# Replacements in a nanobody designed against a rhodanese-like protein

The target was a rhodanese-like domain-containing protein from an unclassified Thermopetrobacter.

Target sequence: MLNFFSAPGSTMSARDAHAAAKSGDIILIDIRTPNEWAKTGVPEGAKAISASDPNFLARLNELTGGDQKKKIAVICATGGRSGQVSQALRQYGWENVIDVSEGVMGNMSAPGWARSGLPLAPFNG

Starting nanobody, numbered sequentially: DVQLQASGGGSVQAGGSLRLSCVASQNLSIFFDVGWYRQVPGSQRERVALISGGRTSYAGSVEGRFTISRDNAKNSIYLQMNNLKPEDSAVYYCRAALFRDYWGQGTQVTVSS

This is the structural model for those sequences.
Amino acid sequence: MLNFFSAPGSTMSARDAHAAAKSGDIILIDIRTPNEWAKTGVPEGAKAISASDPNFLARLNELTGGDQKKKIAVICATGGRSGQVSQALRQYGWENVIDVSEGVMGNMSAPGWARSGLPLAPFNG
Amino acid sequence: DVQLQASGGGSVQAGGSLRLSCVASQNLSIFFDVGWYRQVPGSQRERVALISGGRTSYAGSVEGRFTISRDNAKNSIYLQMNNLKPEDSAVYYCRAALFRDYWGQGTQVTVSS
């Protein structure tokens, strides 16, 4: 009983994530590293909080007021890290986590934020 | 790069206990999968215990006897091993992974009859 399989988590395209972040319907988080942000910029409307940051939950609580029902979308470079992070956040009790699985740079399944022509903001450090 | 330093191995009689420690070179976020694996010469490395997304899991052969924990303030991962059996003798490796794998150098556990 302790071991059961969950249904796959929610995903969202880069275009839908951009529109939803712009309208305020989601909080979009770029979980890549500062070096990656410096190289490409950050998806417009996203908050840059690295998955490797030990203060990730504290920053997320600041953004959400601690409300685990807020809609959160995570994006990384190609979808690997964001898949792992979204699953972990759900296990920590976040009810509305969305994986932008095509990432900033894309993968074999989709072009990603950058190659879809979506805007990137400069990262100022 | 994350570097992991494993320690706490040694020799113990069957029925005894040991506590393994693994110290990371930098703070690990909660999103790292962390675990302990073991290997005897000539065999593949096998998973012993894992923390993933705040959930723990164990190999069936150690369940109820071993406990994995992590202390993020000390950048440390632990394996408490109770009621040790000769079959538990192996080199134990800690692992941390966020997409990429990082491995400790191993610590030898020897359980004598």

Every structure and binding outcome described here was predicted by computation, not measured.

## 1. p.Ser29Ile

The starting design served as the first reference, meaning the best design so far. Its Ser29, in CDR1, hydrogen-bonded to the backbone of target Ala51 and lay against target Ser52. Predicted affinity following p.Ser29Ile was much lower. No reliable pose emerged, probably because isoleucine lacks the hydroxyl for that bond and adds bulk beside the target loop.

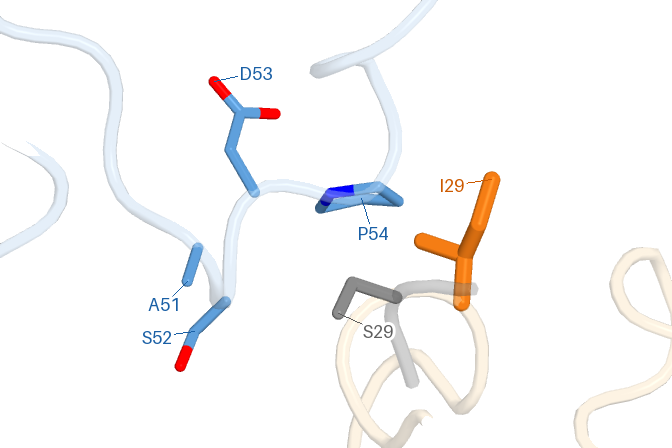
The p.Ser29Ile variant overlaid on the earlier pose, with the old side chain gray, the new one orange, and target Ala51, Ser52, Asp53 and Pro54 blue. Dashes in these pictures mark polar contacts in a single prediction; the text follows the consensus of the predictions, so the two can differ.

## 2. p.Leu98Val

Binder Leu98, in CDR3, rested on target Ala51 and Gln84. With p.Leu98Val present, the modelled hold loosened greatly. The variant could not be placed with confidence. Valine is shorter and branches nearer the backbone, so it may have fitted poorly between those residues.

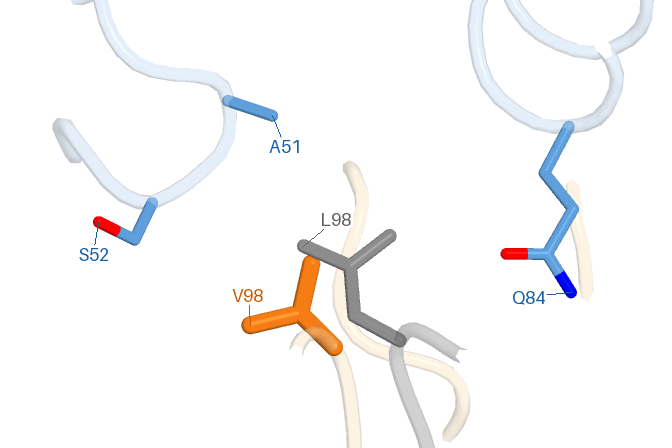
Close-up of p.Leu98Val with target Ala51, Ser52 and Gln84.

## 3. p.Phe32Tyr + p.Asp33Arg

In CDR1, Phe32 only grazed target Ser52, and Asp33 grazed target Gln84. Together, p.Phe32Tyr + p.Asp33Arg severely hindered predicted binding. The pose became uncertain. The pair added a hydroxyl and reversed a charge, but neither could be blamed individually, and the faint original contacts offered no explanation.

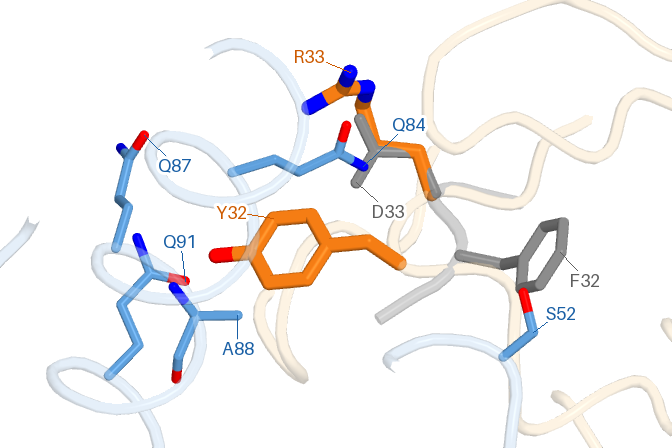
The p.Phe32Tyr + p.Asp33Arg variant overlaid on the earlier pose, with target Ser52, Gln84, Gln87, Ala88 and Gln91.

## 4. p.Ser52Asp

The binder's own Ser52, in CDR2, made marginal contact with target Gln91. After p.Ser52Asp, computed affinity was lower. No dependable pose was found. A negative charge may have disturbed the CDR2 loop, although the contacts did not reveal a cause.

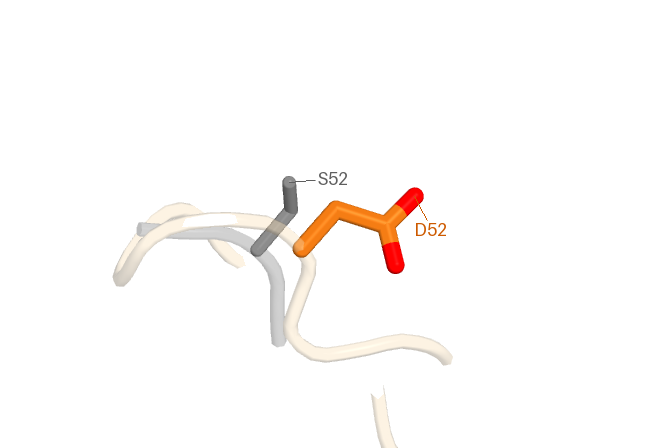
Close-up of p.Ser52Asp, with no target residue near enough to be drawn.

## 5. p.Phe32Leu

This step changed binder Phe32 alone, a residue that just brushed target Ser52. With p.Phe32Leu, the predicted grip weakened sharply. The complex had no convincing arrangement. So light a contact could hardly account for this, suggesting that the phenyl ring helped to shape CDR1.

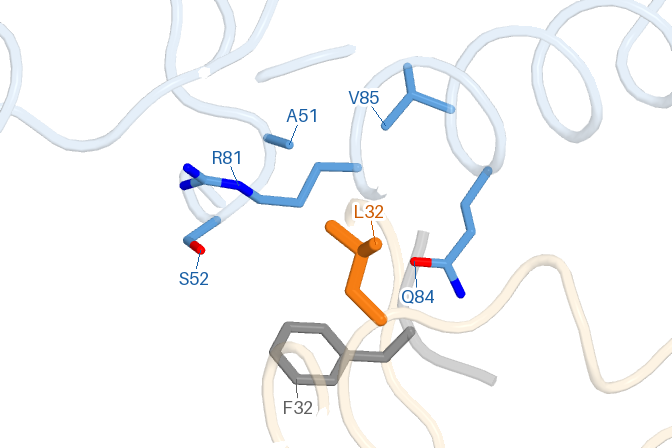
Close-up of p.Phe32Leu with target Ala51, Ser52, Arg81, Gln84 and Val85.

## 6. p.Phe31Met

Phe31, in CDR1, sat in a hydrophobic pocket formed by target Ala51, Phe56, Val85, Ala88 and Leu89, while its backbone hydrogen-bonded to target Gln84. For this binder, p.Phe31Met greatly impaired modelled binding. No reliable pose remained. Methionine is nonpolar, but its flexible chain probably could not fill the pocket as a flat, rigid ring did.

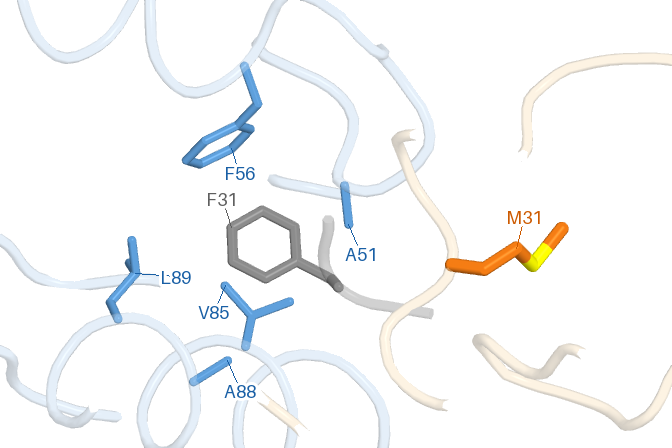
The p.Phe31Met variant overlaid on the earlier pose, with target Ala51, Phe56, Val85, Ala88 and Leu89.

## 7. p.Gly53Val

Gly53, in CDR2, lightly touched Ala88, Gln91 and Tyr92 on a target helix. Predicted affinity following p.Gly53Val fell. The binder's placement was unresolved. Valine may have crowded the helix or disfavored a backbone turn that glycine adopts easily.

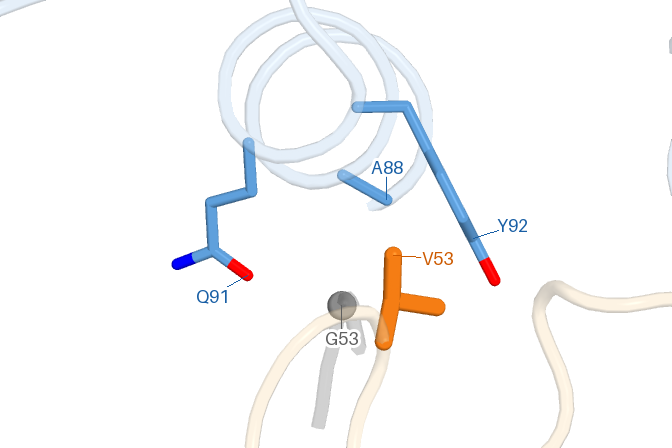
Close-up of p.Gly53Val with target Ala88, Gln91 and Tyr92.

## 8. p.Phe31Asp

The ring of binder Phe31 lay among nonpolar side chains, including target Phe56, Val85 and Leu89. Once p.Phe31Asp was introduced, the computed hold was far looser. The variant lacked a trustworthy pose. Aspartate would leave much of the pocket empty and bury a charge with no partner, both likely to be costly.

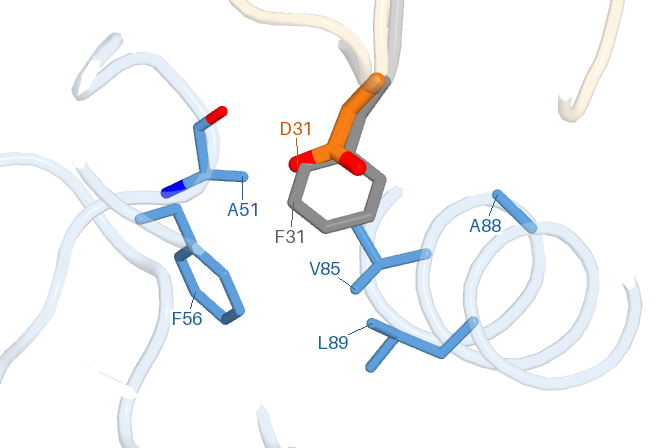
The p.Phe31Asp variant overlaid on the earlier pose, with target Ala51, Phe56, Val85, Ala88 and Leu89.

## 9. p.Asp33Glu

Binder Asp33 had only a glancing contact with target Gln84. The replacement p.Asp33Glu strongly hindered predicted binding. No pose could be assigned with confidence, although the charge was conserved and just one methylene group was added. Side-chain length may have mattered here, but the contacts left the result unexplained.

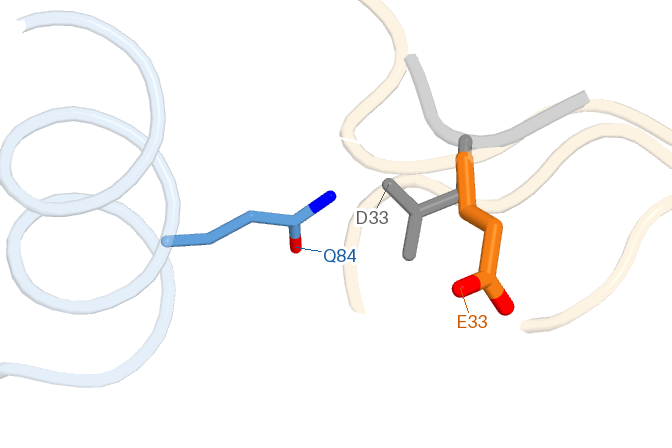
The p.Asp33Glu variant overlaid on the earlier pose, with target Gln84.

## 10. p.Phe31Leu

In the reference, binder Phe31 bridged target Ala51, in a loop, and the helical residues Phe56, Val85, Ala88 and Leu89. Modelled affinity after p.Phe31Leu was much lower. The pose was again uncertain. As with methionine, hydrophobicity alone seemed insufficient without the ring's size and shape.

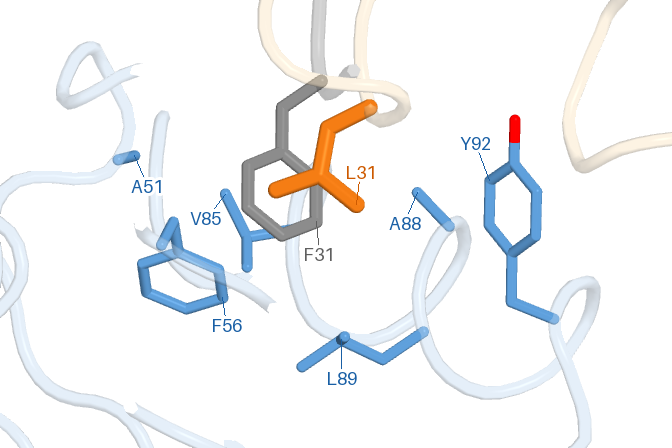
Close-up of p.Phe31Leu with target Ala51, Phe56, Val85, Ala88, Leu89 and Tyr92.

## 11. p.Asn27Val

Asn27, in CDR1, leaned on target Pro54. With p.Asn27Val present, the predicted hold tightened, and the variant became the reference. Val27 kept the same partner. A nonpolar side chain probably suited the hydrocarbon ring of proline better than a polar amide did.

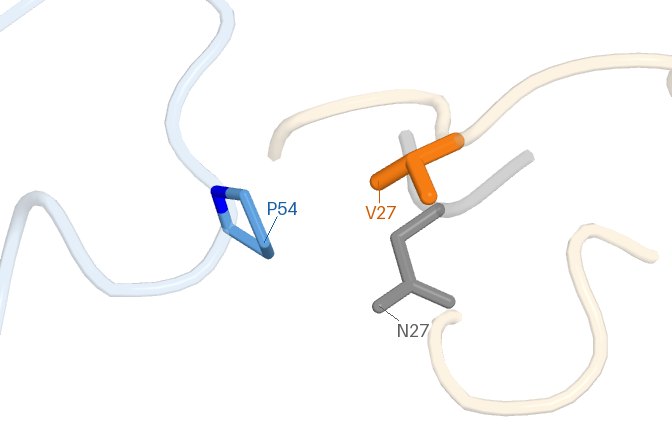
Close-up of p.Asn27Val with target Pro54.

## 12. p.Ser57Asp + p.Leu98Met

Binder Ser57, in CDR2, had no persistent target contact, whereas binder Leu98 lay against target Ala51 and Gln84. In combination, p.Ser57Asp + p.Leu98Met hindered computed binding.

Asp57 likewise made no lasting contact, and Met98 touched target Ala51 and Ser52 as the pose shifted. Binder Phe99 gained contact with target Ala51 but left target Gly80, and the backbones of binder Phe31 and Ala97 lost their hydrogen bonds to target Gln84. Those lost bonds plausibly explained the decline. Methionine may have fitted less well than leucine, but the two replacements were not tested separately.

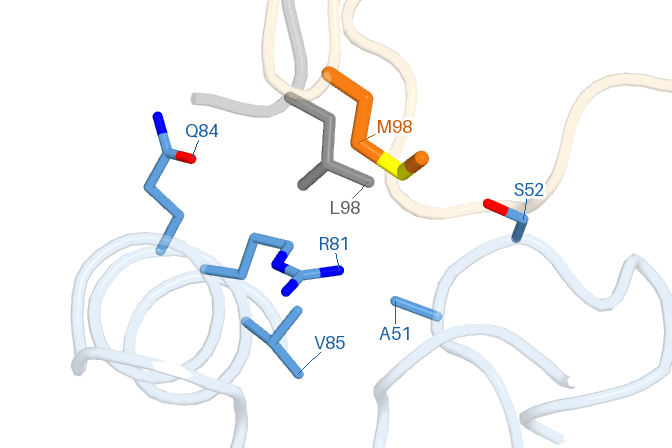
Close-up of p.Leu98Met with target Ala51, Ser52, Arg81, Gln84 and Val85.

## 13. p.Phe99Ala

Phe99, in CDR3, contacted target Gly80 and Arg81, and its backbone hydrogen-bonded to target Gln84. Predicted affinity following p.Phe99Ala was higher, and the replacement joined Val27 in the reference. Ala99 preserved all of these interactions. The ring was apparently dispensable, and removing it may have let the loop settle more easily against the helix.

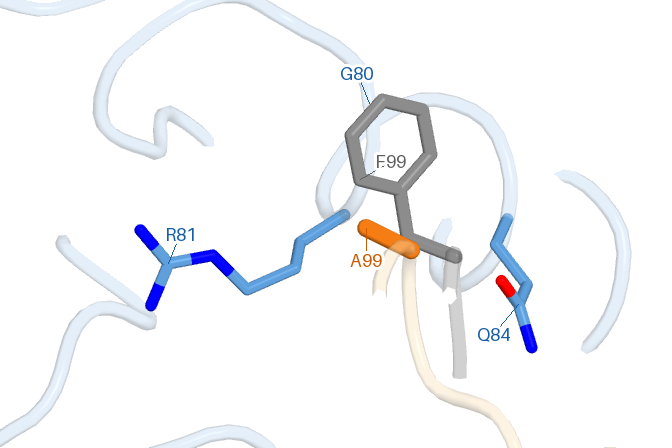
Close-up of p.Phe99Ala with target Gly80, Arg81 and Gln84.

## 14. p.Ile30Tyr

Ile30, in CDR1, nestled against target Leu57 and Tyr92. When the binder carried p.Ile30Tyr, its modelled hold loosened greatly. No credible pose was obtained. The site probably suited a compact aliphatic group and could not accommodate a long aromatic side chain.

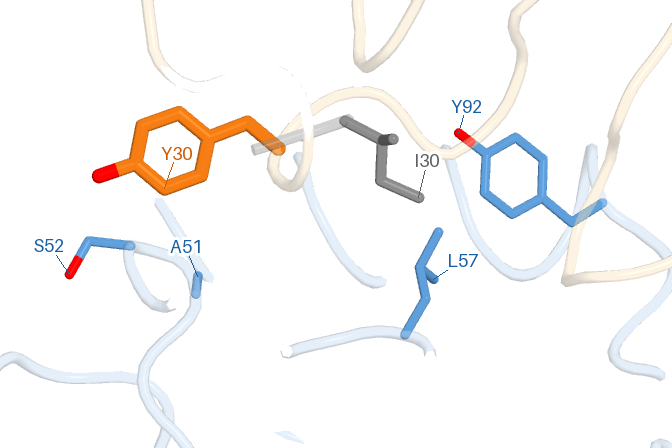
Close-up of p.Ile30Tyr with target Ala51, Ser52, Leu57 and Tyr92.

## 15. p.Phe31Tyr

Binder Phe31 still occupied the pocket lined by target Ala51, Phe56, Val85, Ala88 and Leu89. Here, p.Phe31Tyr severely hindered predicted binding. The variant had no well-defined pose. Tyrosine retains the ring, but its hydroxyl probably found neither room nor a hydrogen-bond partner in the pocket.

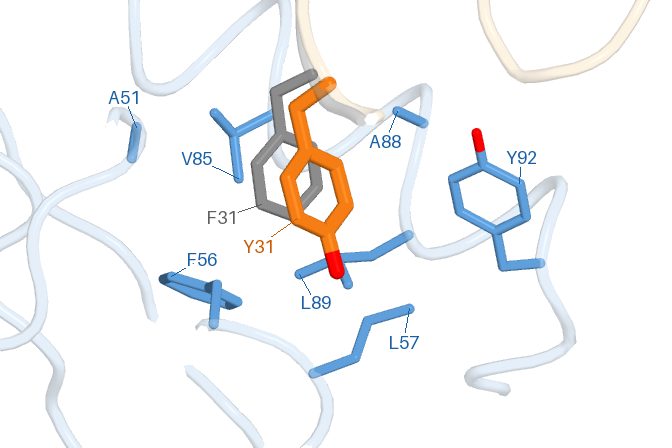
The p.Phe31Tyr variant overlaid on the earlier pose, with target Ala51, Phe56, Leu57, Val85, Ala88, Leu89 and Tyr92.

## 16. p.Gly54Lys + p.Ala97Ser

Gly54, in CDR2, scarcely reached target Tyr92, while Ala97, in CDR3, hydrogen-bonded through its backbone to target Gln84. Computed affinity following p.Gly54Lys + p.Ala97Ser rose, and both were carried into the reference.

Lys54 lay against target Tyr92 and formed a backbone hydrogen bond to target Gln91, and Ser97 maintained the bond to Gln84. Lysine's long hydrocarbon segment can rest on an aromatic ring, so the new CDR2 contacts offered a plausible explanation. Neither replacement was tested alone, however, and the gain could be credited only to the pair.

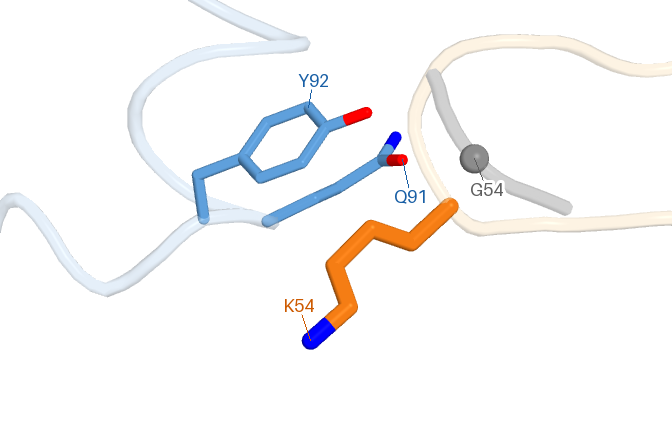
Close-up of p.Gly54Lys with target Gln91 and Tyr92.

## 17. p.Phe31Ser

Binder Phe31 combined its pocket contacts with a backbone bond to target Gln84. With p.Phe31Ser in place, the predicted grip was far weaker. The binder could not be positioned reliably. Serine could in principle make the same backbone bond, but its small polar side chain would leave the pocket largely vacant, the likely cause of the loss.

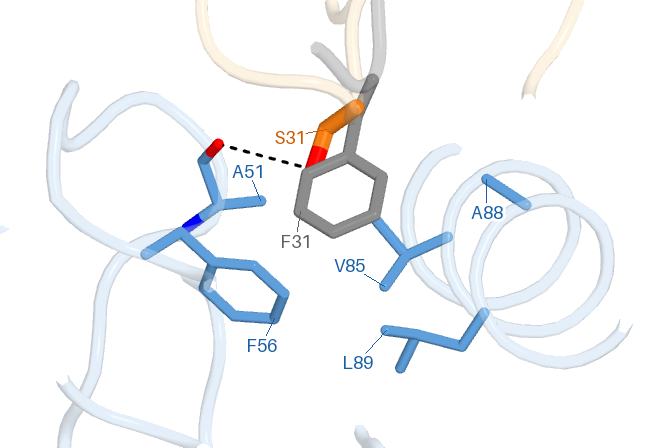
Close-up of p.Phe31Ser with target Ala51, Phe56, Val85, Ala88 and Leu89.

## 18. p.Ile30Trp

Binder Ile30 covered the patch formed by target Leu57 and Tyr92. For this binder, p.Ile30Trp hindered modelled binding. Trp30 lost contact with Leu57 and only skimmed Tyr92. As with tyrosine, a larger aromatic group apparently could not settle where isoleucine did.

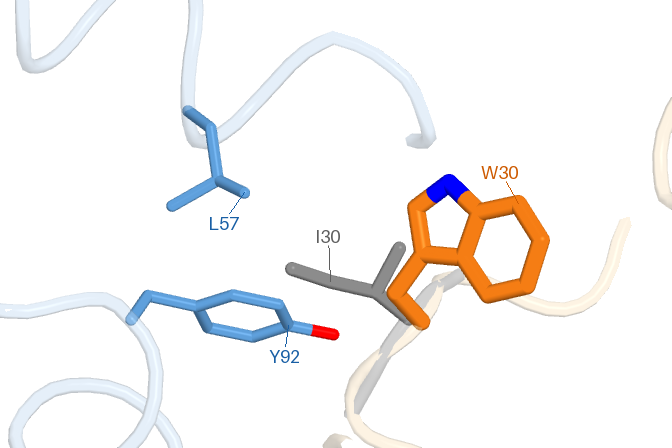
Close-up of p.Ile30Trp with target Leu57 and Tyr92.

## 19. p.Phe31Asp

The replacement from step 8 was applied to the current reference, where binder Phe31 retained its pocket contacts and its bond to target Gln84. Predicted affinity following p.Phe31Asp was again much lower. No reliable pose emerged, suggesting that the gains elsewhere could not offset a charge in place of the buried ring.

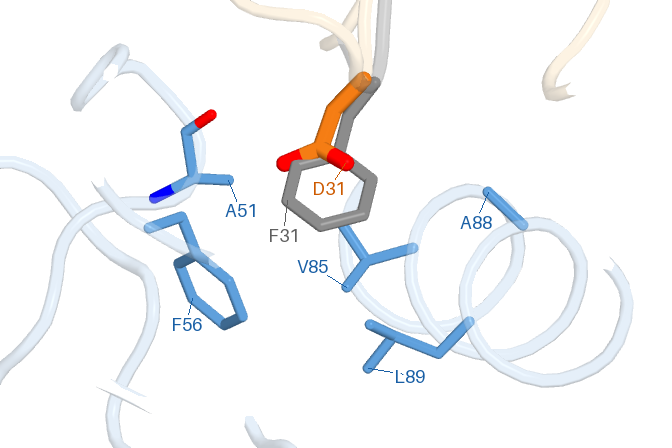
The p.Phe31Asp variant overlaid on the earlier pose, with target Ala51, Phe56, Val85, Ala88 and Leu89.

## Final design and what the predictions favored

The best design was the reference established in step 16, carrying p.Asn27Val + p.Gly54Lys + p.Ala97Ser + p.Phe99Ala. It was predicted to bind far better than the starting design, and its interface was modelled with confidence.

Final sequence: DVQLQASGGGSVQAGGSLRLSCVASQVLSIFFDVGWYRQVPGSQRERVALISGKRTSYAGSVEGRFTISRDNAKNSIYLQMNNLKPEDSAVYYCRASLARDYWGQGTQVTVSS

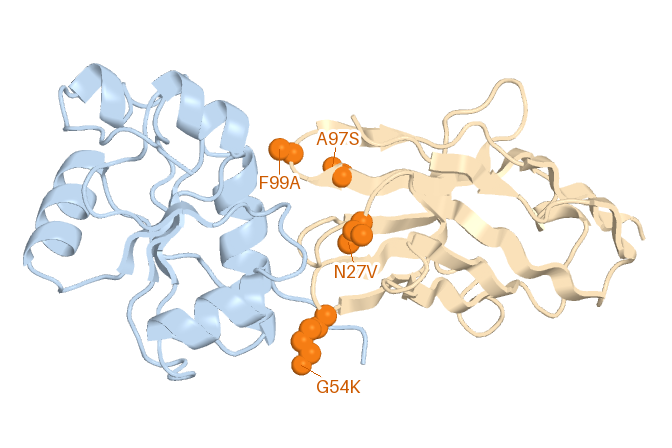
The whole final complex, with the target pale blue, the binder pale orange and the side chains that differ from the start as orange spheres.

Above all, the predictions favored phenylalanine at binder position 31, filling the pocket of target Ala51, Phe56, Val85, Ala88 and Leu89. Around it, they favored a compact aliphatic Ile30 against target Leu57 and Tyr92, the hydroxyl of Ser29 for the backbone of target Ala51, and a nonpolar Val27 on target Pro54.

Target Gln84 was the main polar anchor, bonding to the backbone at binder positions 31, 97 and 99. In CDR3, the preferred arrangement had small residues at 97 and 99 flanking Leu98, which finally touched target Ala51, Arg81 and Gln84. In CDR2, Lys54 and Arg55 engaged target Gln91, and Lys54 also lay on Tyr92, although its benefit was seen only together with Ser97.

The predictions argued against aliphatic, polar or charged substitutes for binder Phe31, and even against tyrosine. They also disfavored large aromatics at binder position 30, isoleucine at 29, valine at 98, and changes that broke the bonds to target Gln84. Binder Phe32, Asp33, Ser52 and Gly53 hardly touched the target, yet every variant that altered them fared worse, so light contact was no sign that a position was free to change.